# Designing a minibinder against a DUF6933 protein

An arginine projects from a helix of the DUF6933 domain-containing protein of Rhodohalobacter mucosus, offering a binder a positive charge, hydrogen-bond donors and a long aliphatic stem. The same target helix carries valines and aspartates, and a strand and loop lie alongside it.

Target sequence: MLYLRCTKKLLKRMKGPDPLPEGDPGSSNKLGDWYAHVKPLTYKGKLVVIFLNQKTLLSVFVPGYGNRKVLPEFLARTEILLHNLEIPEKAIHREMQEMQDICIQPTASRKTVGSLNRVSQDIRVHADVKYPTFDAVDWDREAMVFTEKIHAPLYDSPMNLVYPKDLVREILE

Starting minibinder, 64 residues: MKFKDLEDVDQALILNRFFKKLEEVLSKKEVDSIIKSFMEIAKNEGDEKLYKNLSRVRRILAND

The predicted pose of the binder on its target:
Amino acid sequence: MLYLRCTKKLLKRMKGPDPLPEGDPGSSNKLGDWYAHVKPLTYKGKLVVIFLNQKTLLSVFVPGYGNRKVLPEFLARTEILLHNLEIPEKAIHREMQEMQDICIQPTASRKTVGSLNRVSQDIRVHADVKYPTFDAVDWDREAMVFTEKIHAPLYDSPMNLVYPKDLVREILE
Amino acid sequence: MKFKDLEDVDQALILNRFFKKLEEVLSKKEVDSIIKSFMEIAKNEGDEKLYKNLSRVRRILAND
Repeated sequence: MLYLRCTKKLLKRMKGPDPLPEGDPGSSNKLGDWYAHVKPLTYKGKLVVIFLNQKTLLSVFVPGYGNRKVLPEFLARTEILLHNLEIPEKAIHREMQEMQDICIQPTASRKTVGSLNRVSQDIRVHADVKYPTFDAVDWDREAMVFTEKIHAPLYDSPMNLVYPKDLVREILE
Repeated sequence: MKFKDLEDVDQALILNRFFKKLEEVLSKKEVDSIIKSFMEIAKNEGDEKLYKNLSRVRRILAND
């Protein structure tokens, strides 16, 4: 089971929250909780849902209006991204099995919401600058690009930078 | 690497973050007026990349 922590706007669109599972066990997948937000793109009437992993800041982008129909696509694009990161197939399969059952919950971490907001602004810029039309946007390629962006607040020198791709590998490998 | 030598998307990211931060202390109308002033400067200097990125940032901020 995955706890997916939606911002207020997205929570409403998802018709959540879901009832808390008994004992509130939290997410059972190794990557843990994901946060999500919905933002307009600069293409008329088009939205994107941004999914951000709390532990790693790994990001996945799903075009759509932020109803529950985006969730199967989120899982599919997450699997594609993990394959593109060269995570061992057995580790991917185990992770995706634990994520199949999604519990919609509110956000709980201001720090993670801050990172989510920053990623949400950055993907809007990437889409507008790099792609002339909505249909041209390569969401899987953009997710891969974001695995090397610095989203974590770091108090270390540039020599100690930690990227989403490195944290994902540490957790799943 | 100088600001003018950044890839289009990287320059646009920096500009968007800067003007978004200005919106915390100025009105959206005041920020838009400042962006237009920088667009006029970019036009006069023949800096087409900067002009285009400033125009994109105006659109991005307006649609937020």

All structures and binding effects here are computed, not measured: each outcome reflects how a structure prediction model judges the interface.

That arginine is the target's Arg124. In the starting design it meets the end of binder helix 3 and the terminal Asp64, while binder Arg59 pairs with target Asp128. Binder helix 1 lays Val9 and Leu13 across the target surface around Val125, His126 and Val129. Each mutant is made from the running best and compared with it.

## The contact faces of helices 1 and 3

Mutant 1 carries Val9→Leu in binder helix 1, and predicted binding is improved. Valine touches target His126, Val129 and Lys130; leucine keeps the histidine and valine and exchanges Lys130 for Val125. Elsewhere, binder Arg56 gains a salt bridge to target Asp128, and the backbone of binder Asn63 loses its hydrogen bond to target Arg124. Reaching another nonpolar partner may account for the gain. This mutant becomes the running best.

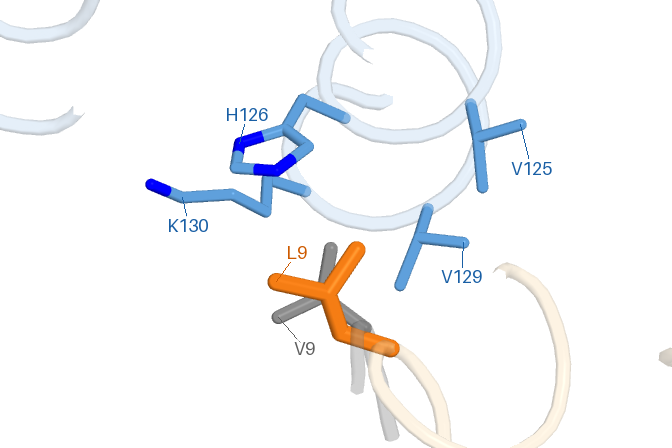
Val9→Leu, with the old side chain gray, the new one orange, and target Val125, His126, Val129 and Lys130 blue. Each close-up shows one of several predicted models, with close polar atoms joined by dashes; only those that persist from model to model count as bonds in the text.

Mutant 2 combines Asn16→Leu in helix 1 with Ile60→Gln and Asn63→Leu in helix 3, and is predicted to improve binding. Position 16 shifts from target Val125 to Gln121. Gln60 keeps isoleucine's contact with target Val125 and its main-chain hydrogen bond to Arg124, and adds hydrogen bonds to Asp128 and to both the side chain and backbone of Arg124. Leu63 rests against target Thr42 and Arg124, which asparagine only grazes, while binder Arg56 loses its bridge to Asp128. A closer fit around the target arginine is a plausible cause, though no single mutation can take the credit. All three are carried forward.

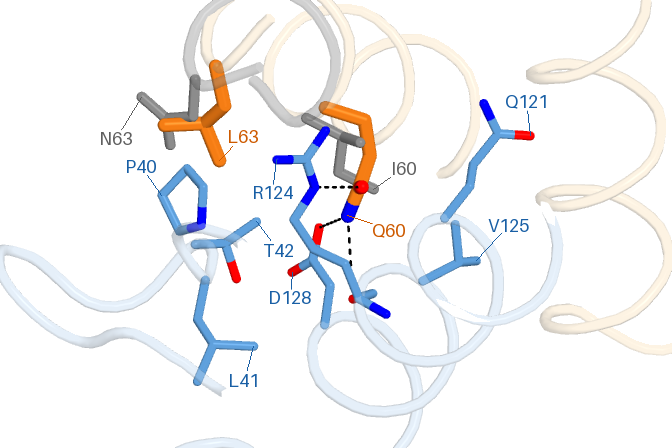
Ile60→Gln and Asn63→Leu beside target Thr42, Arg124, Val125 and Asp128.

Mutant 3 introduces Ala12→Leu and Lys20→Asn in helix 1 and Leu63→Gln in helix 3. Predicted binding is greatly reduced. In the running best, Ala12 just brushes target Val125 and Val129, Lys20 lies against Gln121, and Leu63 covers Thr42 and Arg124. The mutant cannot be placed reliably on the target, so crowding at 12 and lost packing at 20 or 63 are only conjectures. It is set aside.

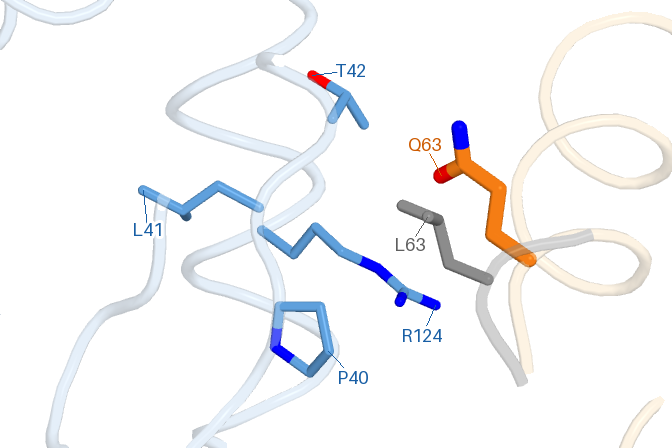
Leu63→Gln with target Pro40, Leu41, Thr42 and Arg124.

Mutant 4, with Leu9→Val, Lys20→Pro and Gln60→Ile, is predicted to impair binding severely. Val9 lets go of target Val125, Pro20 loses Gln121, and Ile60 touches Thr42 in place of glutamine's network with Arg124, Val125 and Asp128. Binder Leu63 also leaves target Arg124, although binder Arg56 regains its bridge to Asp128. The missing hydrogen bonds may matter, as may proline, which lacks the backbone NH that a helix relies on. The running best remains mutant 2.

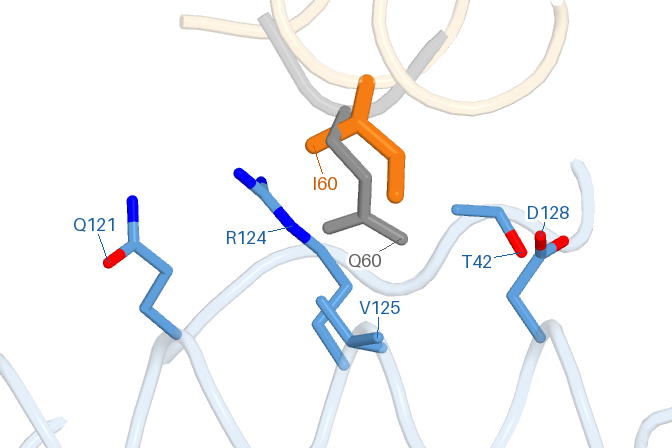
Gln60→Ile among target Thr42, Gln121, Arg124, Val125 and Asp128.

## Around target Asp122 and Val125

Mutant 5 makes the single mutation Leu13→Met in helix 1, and predicted binding is reduced. Both side chains sit against target Asp122 and Val125, so the contacts do not explain the difference. Branched leucine may fit this spot better than the more flexible methionine. Leucine stays.

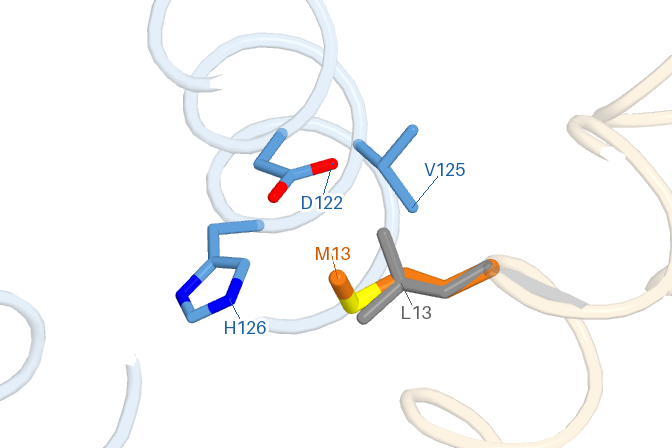
Leu13→Met next to target Asp122, Val125 and His126.

In mutant 6, Leu13→Phe and Arg17→Lys in helix 1 accompany Arg59→Gly in helix 3, and predicted binding is sharply reduced. Beforehand, Leu13 touches target Asp122 and Val125, Arg17 forms a salt bridge with Asp122, and Arg59 bridges to Asp128 while leaning on Thr42. No dependable arrangement emerges for the mutant. Glycine cannot supply a salt bridge and tends to loosen helices, and phenylalanine may be too bulky, but these effects cannot be separated. None of the mutations is kept.

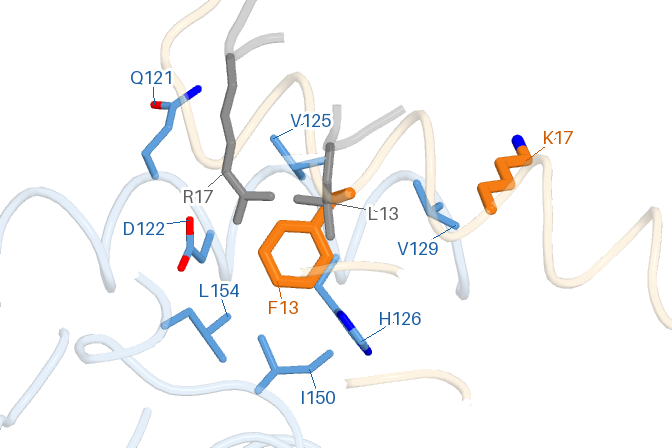
Leu13→Phe and Arg17→Lys with target residues including Asp122, Val125, His126 and Ile150.

Mutant 7 applies Leu9→Val alone, restoring the starting residue, and is predicted to improve binding. Valine now touches target Val125, His126 and Val129, just as leucine does, so the contacts offer no explanation. Notice that the preference seen in mutant 1 has reversed. One possibility is that the intervening mutations at 16, 60 and 63 seat the binder so that leucine's extra reach is no longer useful. The running best now has Val9 with Leu16, Gln60 and Leu63.

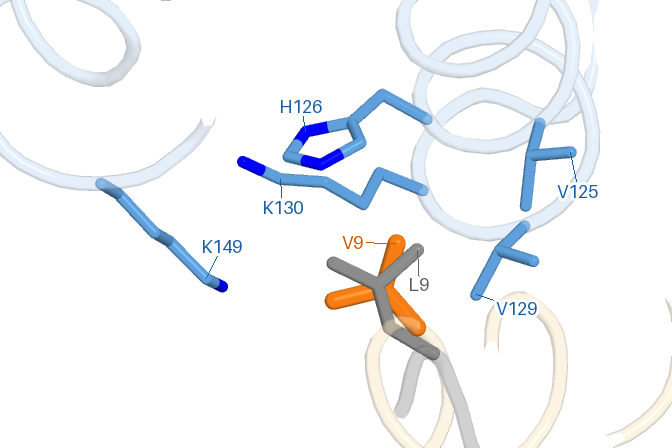
Leu9→Val facing target Val125, His126, Val129, Lys130 and Lys149.

## The rim and the Arg124 region

Mutant 8 carries Glu23→Tyr, farther along helix 1, and predicted binding is essentially unchanged. Neither side chain makes lasting contact with the target, which probably explains why so different a residue is tolerated. Binder Lys20 slips away from target Gln121 at no evident cost. The mutation is not adopted.

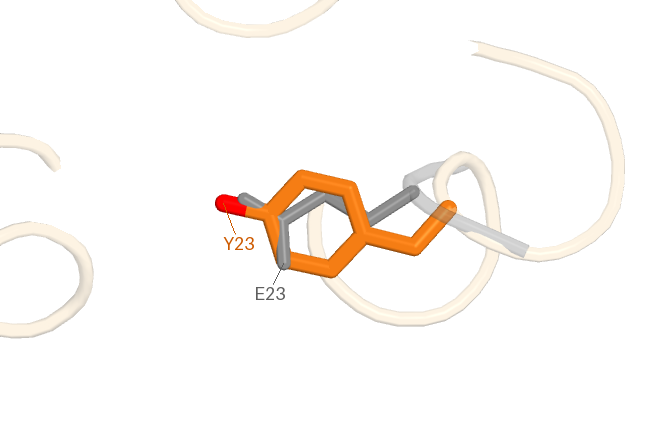
Glu23→Tyr, with no target residue near enough to be drawn.

Mutant 9 brings together Leu13→Phe, Gln60→His and Asp64→Asn, which are predicted to impair binding greatly. The old residues provide packing on target Asp122 and Val125 from position 13, hydrogen bonds to Arg124 and Asp128 from 60, and a salt bridge to Arg124 from 64. The modelled complex is too uncertain to show what replaces them. Asparagine removes a negative charge beside the target arginine, but any of the three mutations could contribute. Mutant 7 remains the running best.

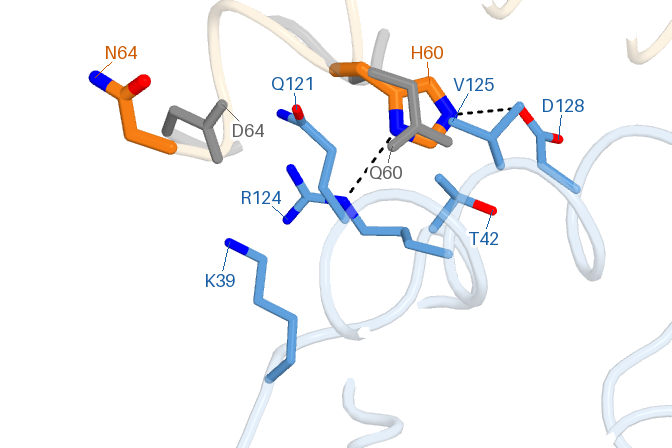
Gln60→His and Asp64→Asn near target Lys39, Gln121, Arg124 and Asp128.

With Lys20→Glu in helix 1, mutant 10 has reduced predicted binding. Lysine lies against target Gln121, whereas glutamate forms a hydrogen bond to it. A new hydrogen bond need not be a gain, since both partners must give up water to make it. The reversed charge might also suit this area poorly, with target Asp122 next along the chain. Lys20 is retained.

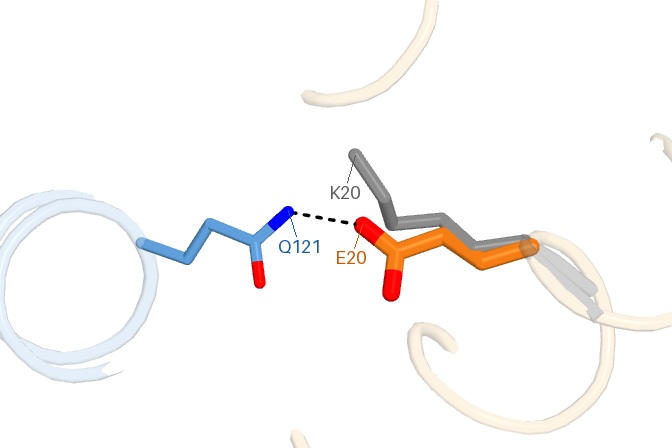
Lys20→Glu beside target Gln121.

Mutant 11 makes the mutation Arg56→Thr in helix 3, leaving predicted binding about the same. Arginine rests on target Val129, while the shorter threonine hardly reaches Asp128 or Val129. That contact appears to contribute little. The running best keeps Arg56.

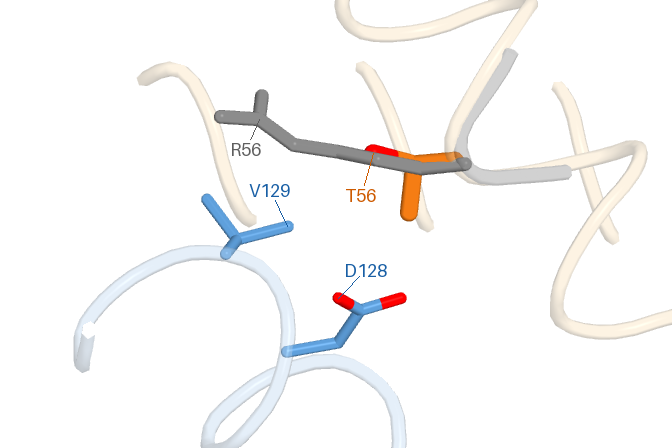
Arg56→Thr opposite target Asp128 and Val129.

Mutant 12 combines Glu24→Lys in helix 1 with Gln60→His and Leu63→Met in helix 3. Predicted binding is improved. Position 24 has no persistent target partner before or after. His60 preserves most of glutamine's interactions, including hydrogen bonds to target Arg124 and Asp128 and packing against Val125, though not the bond to the arginine's backbone. Met63 keeps target Thr42 and Arg124 and extends to Pro40, and binder Asp64 gains a hydrogen bond to target Gln121.

Methionine's longer nonpolar reach is an attractive explanation, but the histidine or the charge change at 24 could also help. Histidine is evidently acceptable at 60 in this setting, which shifts suspicion in mutant 9 toward Phe13 and Asn64. All three mutations enter the running best.

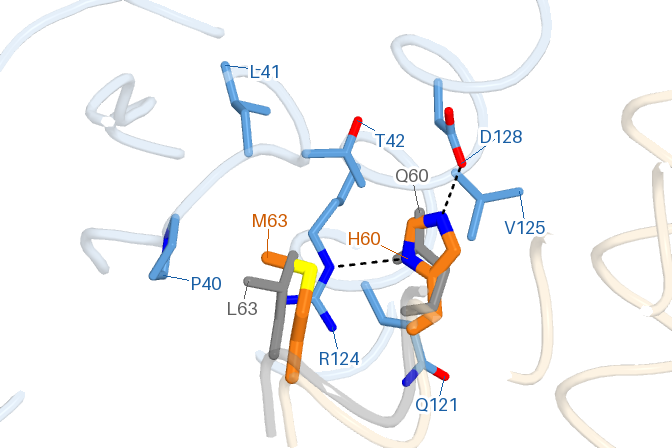
Gln60→His and Leu63→Met with target Pro40, Thr42, Arg124, Val125 and Asp128.

## Charged partners and the valine patch

Mutant 13 introduces Leu16→Gly, Arg59→Glu and Asp64→Asn, and predicted binding is greatly reduced. In the running best, Leu16 touches target Gln121, Arg59 pairs with Asp128, and Asp64 engages Lys39, Gln121 and Arg124. The prediction gives no trustworthy placement for the mutant. On chemical grounds, glutamate could repel target Asp128, asparagine cannot keep the salt bridges, and glycine may destabilize helix 1. The set is discarded.

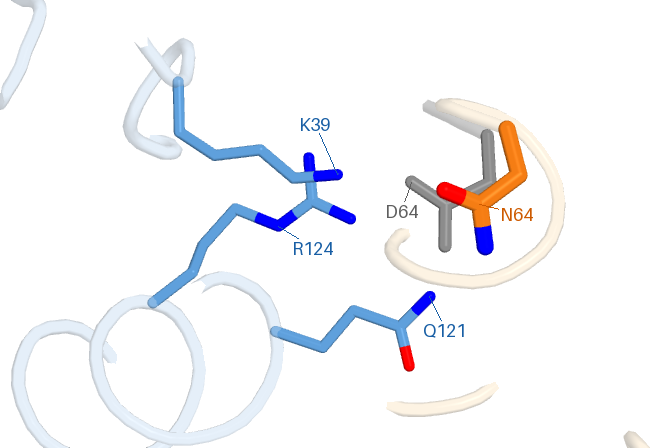
Asp64→Asn beside target Lys39, Gln121 and Arg124.

Mutant 14, carrying Leu13→Arg, Arg17→Gln and His60→Gln, is predicted to impair binding heavily. Arg13 still touches target Asp122 and Val125 but brings its positive charge near Lys149. Gln17 loses the salt bridge to target Asp122, and binder Asp64 loses its hydrogen bond to Gln121. Gln60 reproduces histidine's contacts, so the helix 1 mutations seem the likelier cause, particularly a charge placed against a nonpolar patch. Mutant 12 remains the running best.

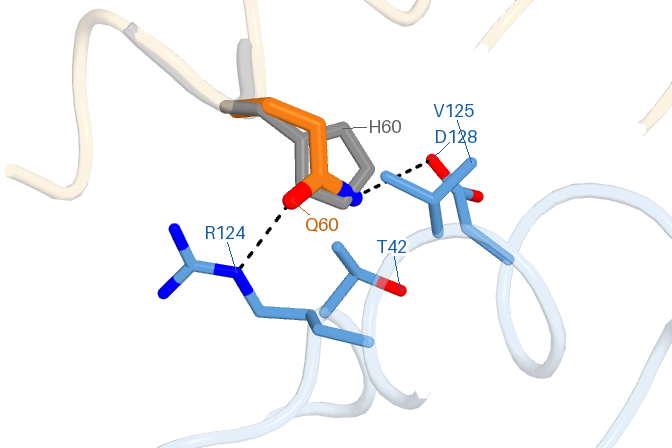
His60→Gln among target Thr42, Arg124, Val125 and Asp128.

In mutant 15 the mutations are Leu13→Ala, Arg17→Phe and Arg56→Lys, and predicted binding is strongly reduced. Alanine scarcely reaches target Asp122 and Val125, which leucine covers. Phe17 leans on target Arg118 instead of pairing with Asp122, and binder Asp64 again loses Gln121. A new salt bridge from Lys56 to target Asp128 and a new contact from binder Val9 to target Lys130 do not compensate. A gap at position 13 is a reasonable suspect, and the mutant is dropped.

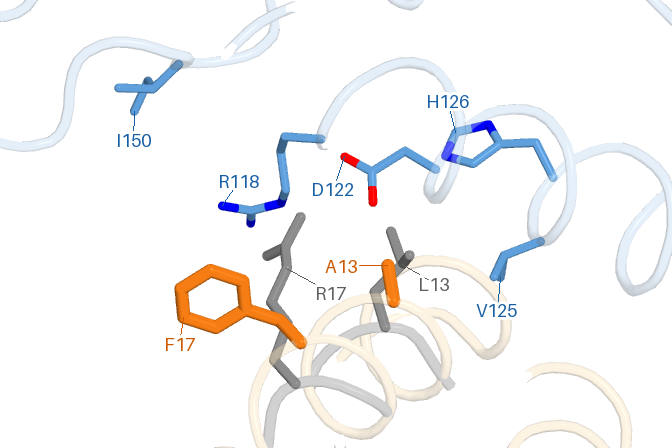
Leu13→Ala and Arg17→Phe with target Arg118, Asp122, Val125, His126 and Ile150.

Mutant 16 has only Val9→Asn, which is predicted to impair binding severely. Asparagine still touches target His126 and Val129, and even forms a hydrogen bond to the histidine, but it loses Val125. Here a large effect can be assigned to one position. The likely reason is that a polar amide is costly to shield from water against this valine-rich surface. Val9 stays.

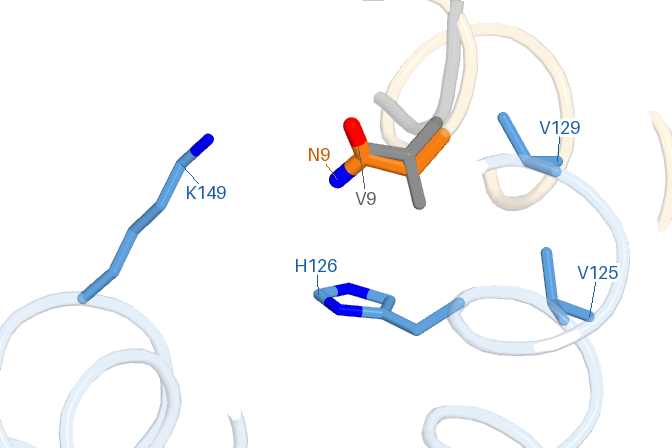
Val9→Asn facing target Val125, His126, Val129 and Lys149.

Mutant 17 reverses a helix 1 charge with Arg17→Glu, and predicted binding is effectively unchanged. Arginine pairs with target Asp122 while sitting near the positive Arg118; glutamate pairs with Arg118 instead. Meanwhile, target Gln121 gains a hydrogen bond from binder Lys20 and loses the one with Asp64. Because the target presents both charges here, either sign can apparently find a partner. The running best retains Arg17.

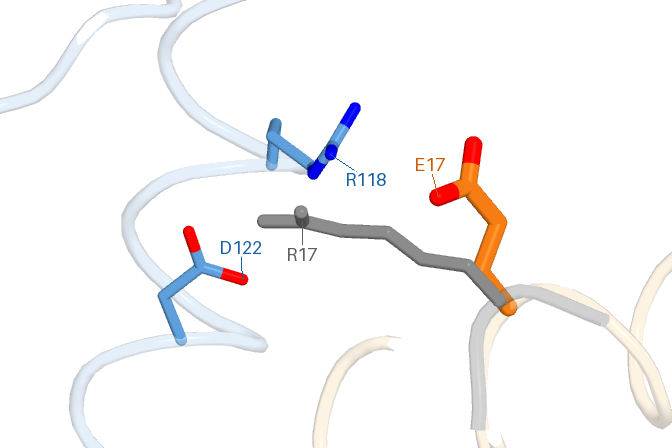
Arg17→Glu with target Arg118 and Asp122.

Mutant 18 combines Arg17→Phe in helix 1 with Arg56→Tyr and Arg59→His in helix 3, and predicted binding is greatly reduced. Arg17 and Arg59 supply salt bridges to target Asp122 and Asp128, and Arg56 touches Val129. The new contacts are unknown because the mutant has no reliable modelled position. Replacing flexible cations with largely neutral rings may leave the target aspartates without partners. These mutations are not kept.

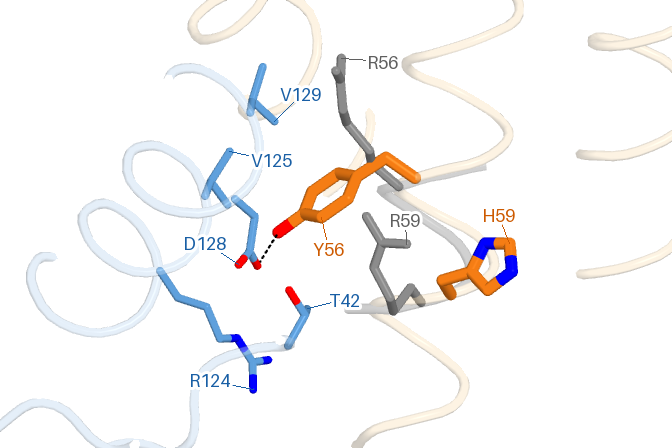
Arg56→Tyr and Arg59→His near target Thr42, Arg124, Asp128 and Val129.

## The whole interface

The best design overall is mutant 12, which differs from the start by Asn16→Leu, Glu24→Lys, Ile60→His and Asn63→Met. Its predicted binding is greatly improved over the start, and its interface is modelled with confidence.

Final sequence: MKFKDLEDVDQALILLRFFKKLEKVLSKKEVDSIIKSFMEIAKNEGDEKLYKNLSRVRRHLAMD

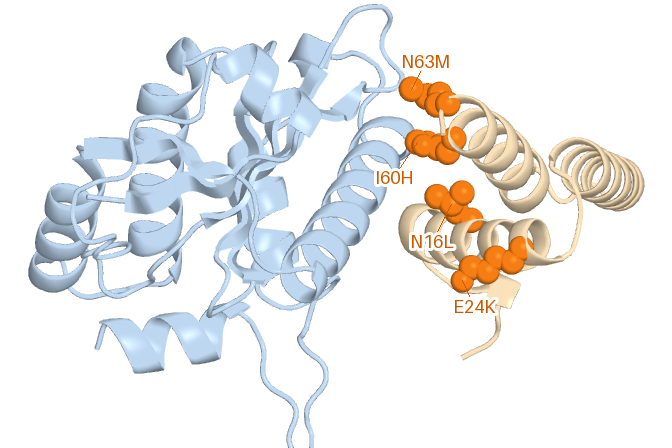
The final complex, with the target pale blue, the binder pale orange, and side chains that differ from the start as orange spheres.

On helix 1, the predictions favor medium-sized, branched, nonpolar side chains against the target's Val125 and Val129 patch. Binder position 9 takes valine or leucine depending on its surroundings, with valine preferred in the later background. Position 13 does best with leucine, even over methionine. Leu16 and Lys20 cover target Gln121, and position 17 accepts arginine or glutamate, each with its own salt bridge.

On helix 3 and the terminus, the favored designs surround target Arg124. They place histidine or glutamine at 60 to hydrogen-bond with Arg124 and Asp128, and methionine or leucine at 63 to lie against Thr42 and the arginine. They also keep a positive Arg59 opposite target Asp128 and a negative Asp64 by target Lys39 and Arg124. These preferences, like that for Leu16, come from combined mutations and are less certain individually. Positions 23 and 56 each tolerate the single mutation tried.

The predictions argue directly against asparagine at 9 and glutamate at 20, although each adds a hydrogen bond. More tentatively, they disfavor small, aromatic or charged residues at 13, proline or glycine within the contacting helices, and removal of the charges at 59 and 64.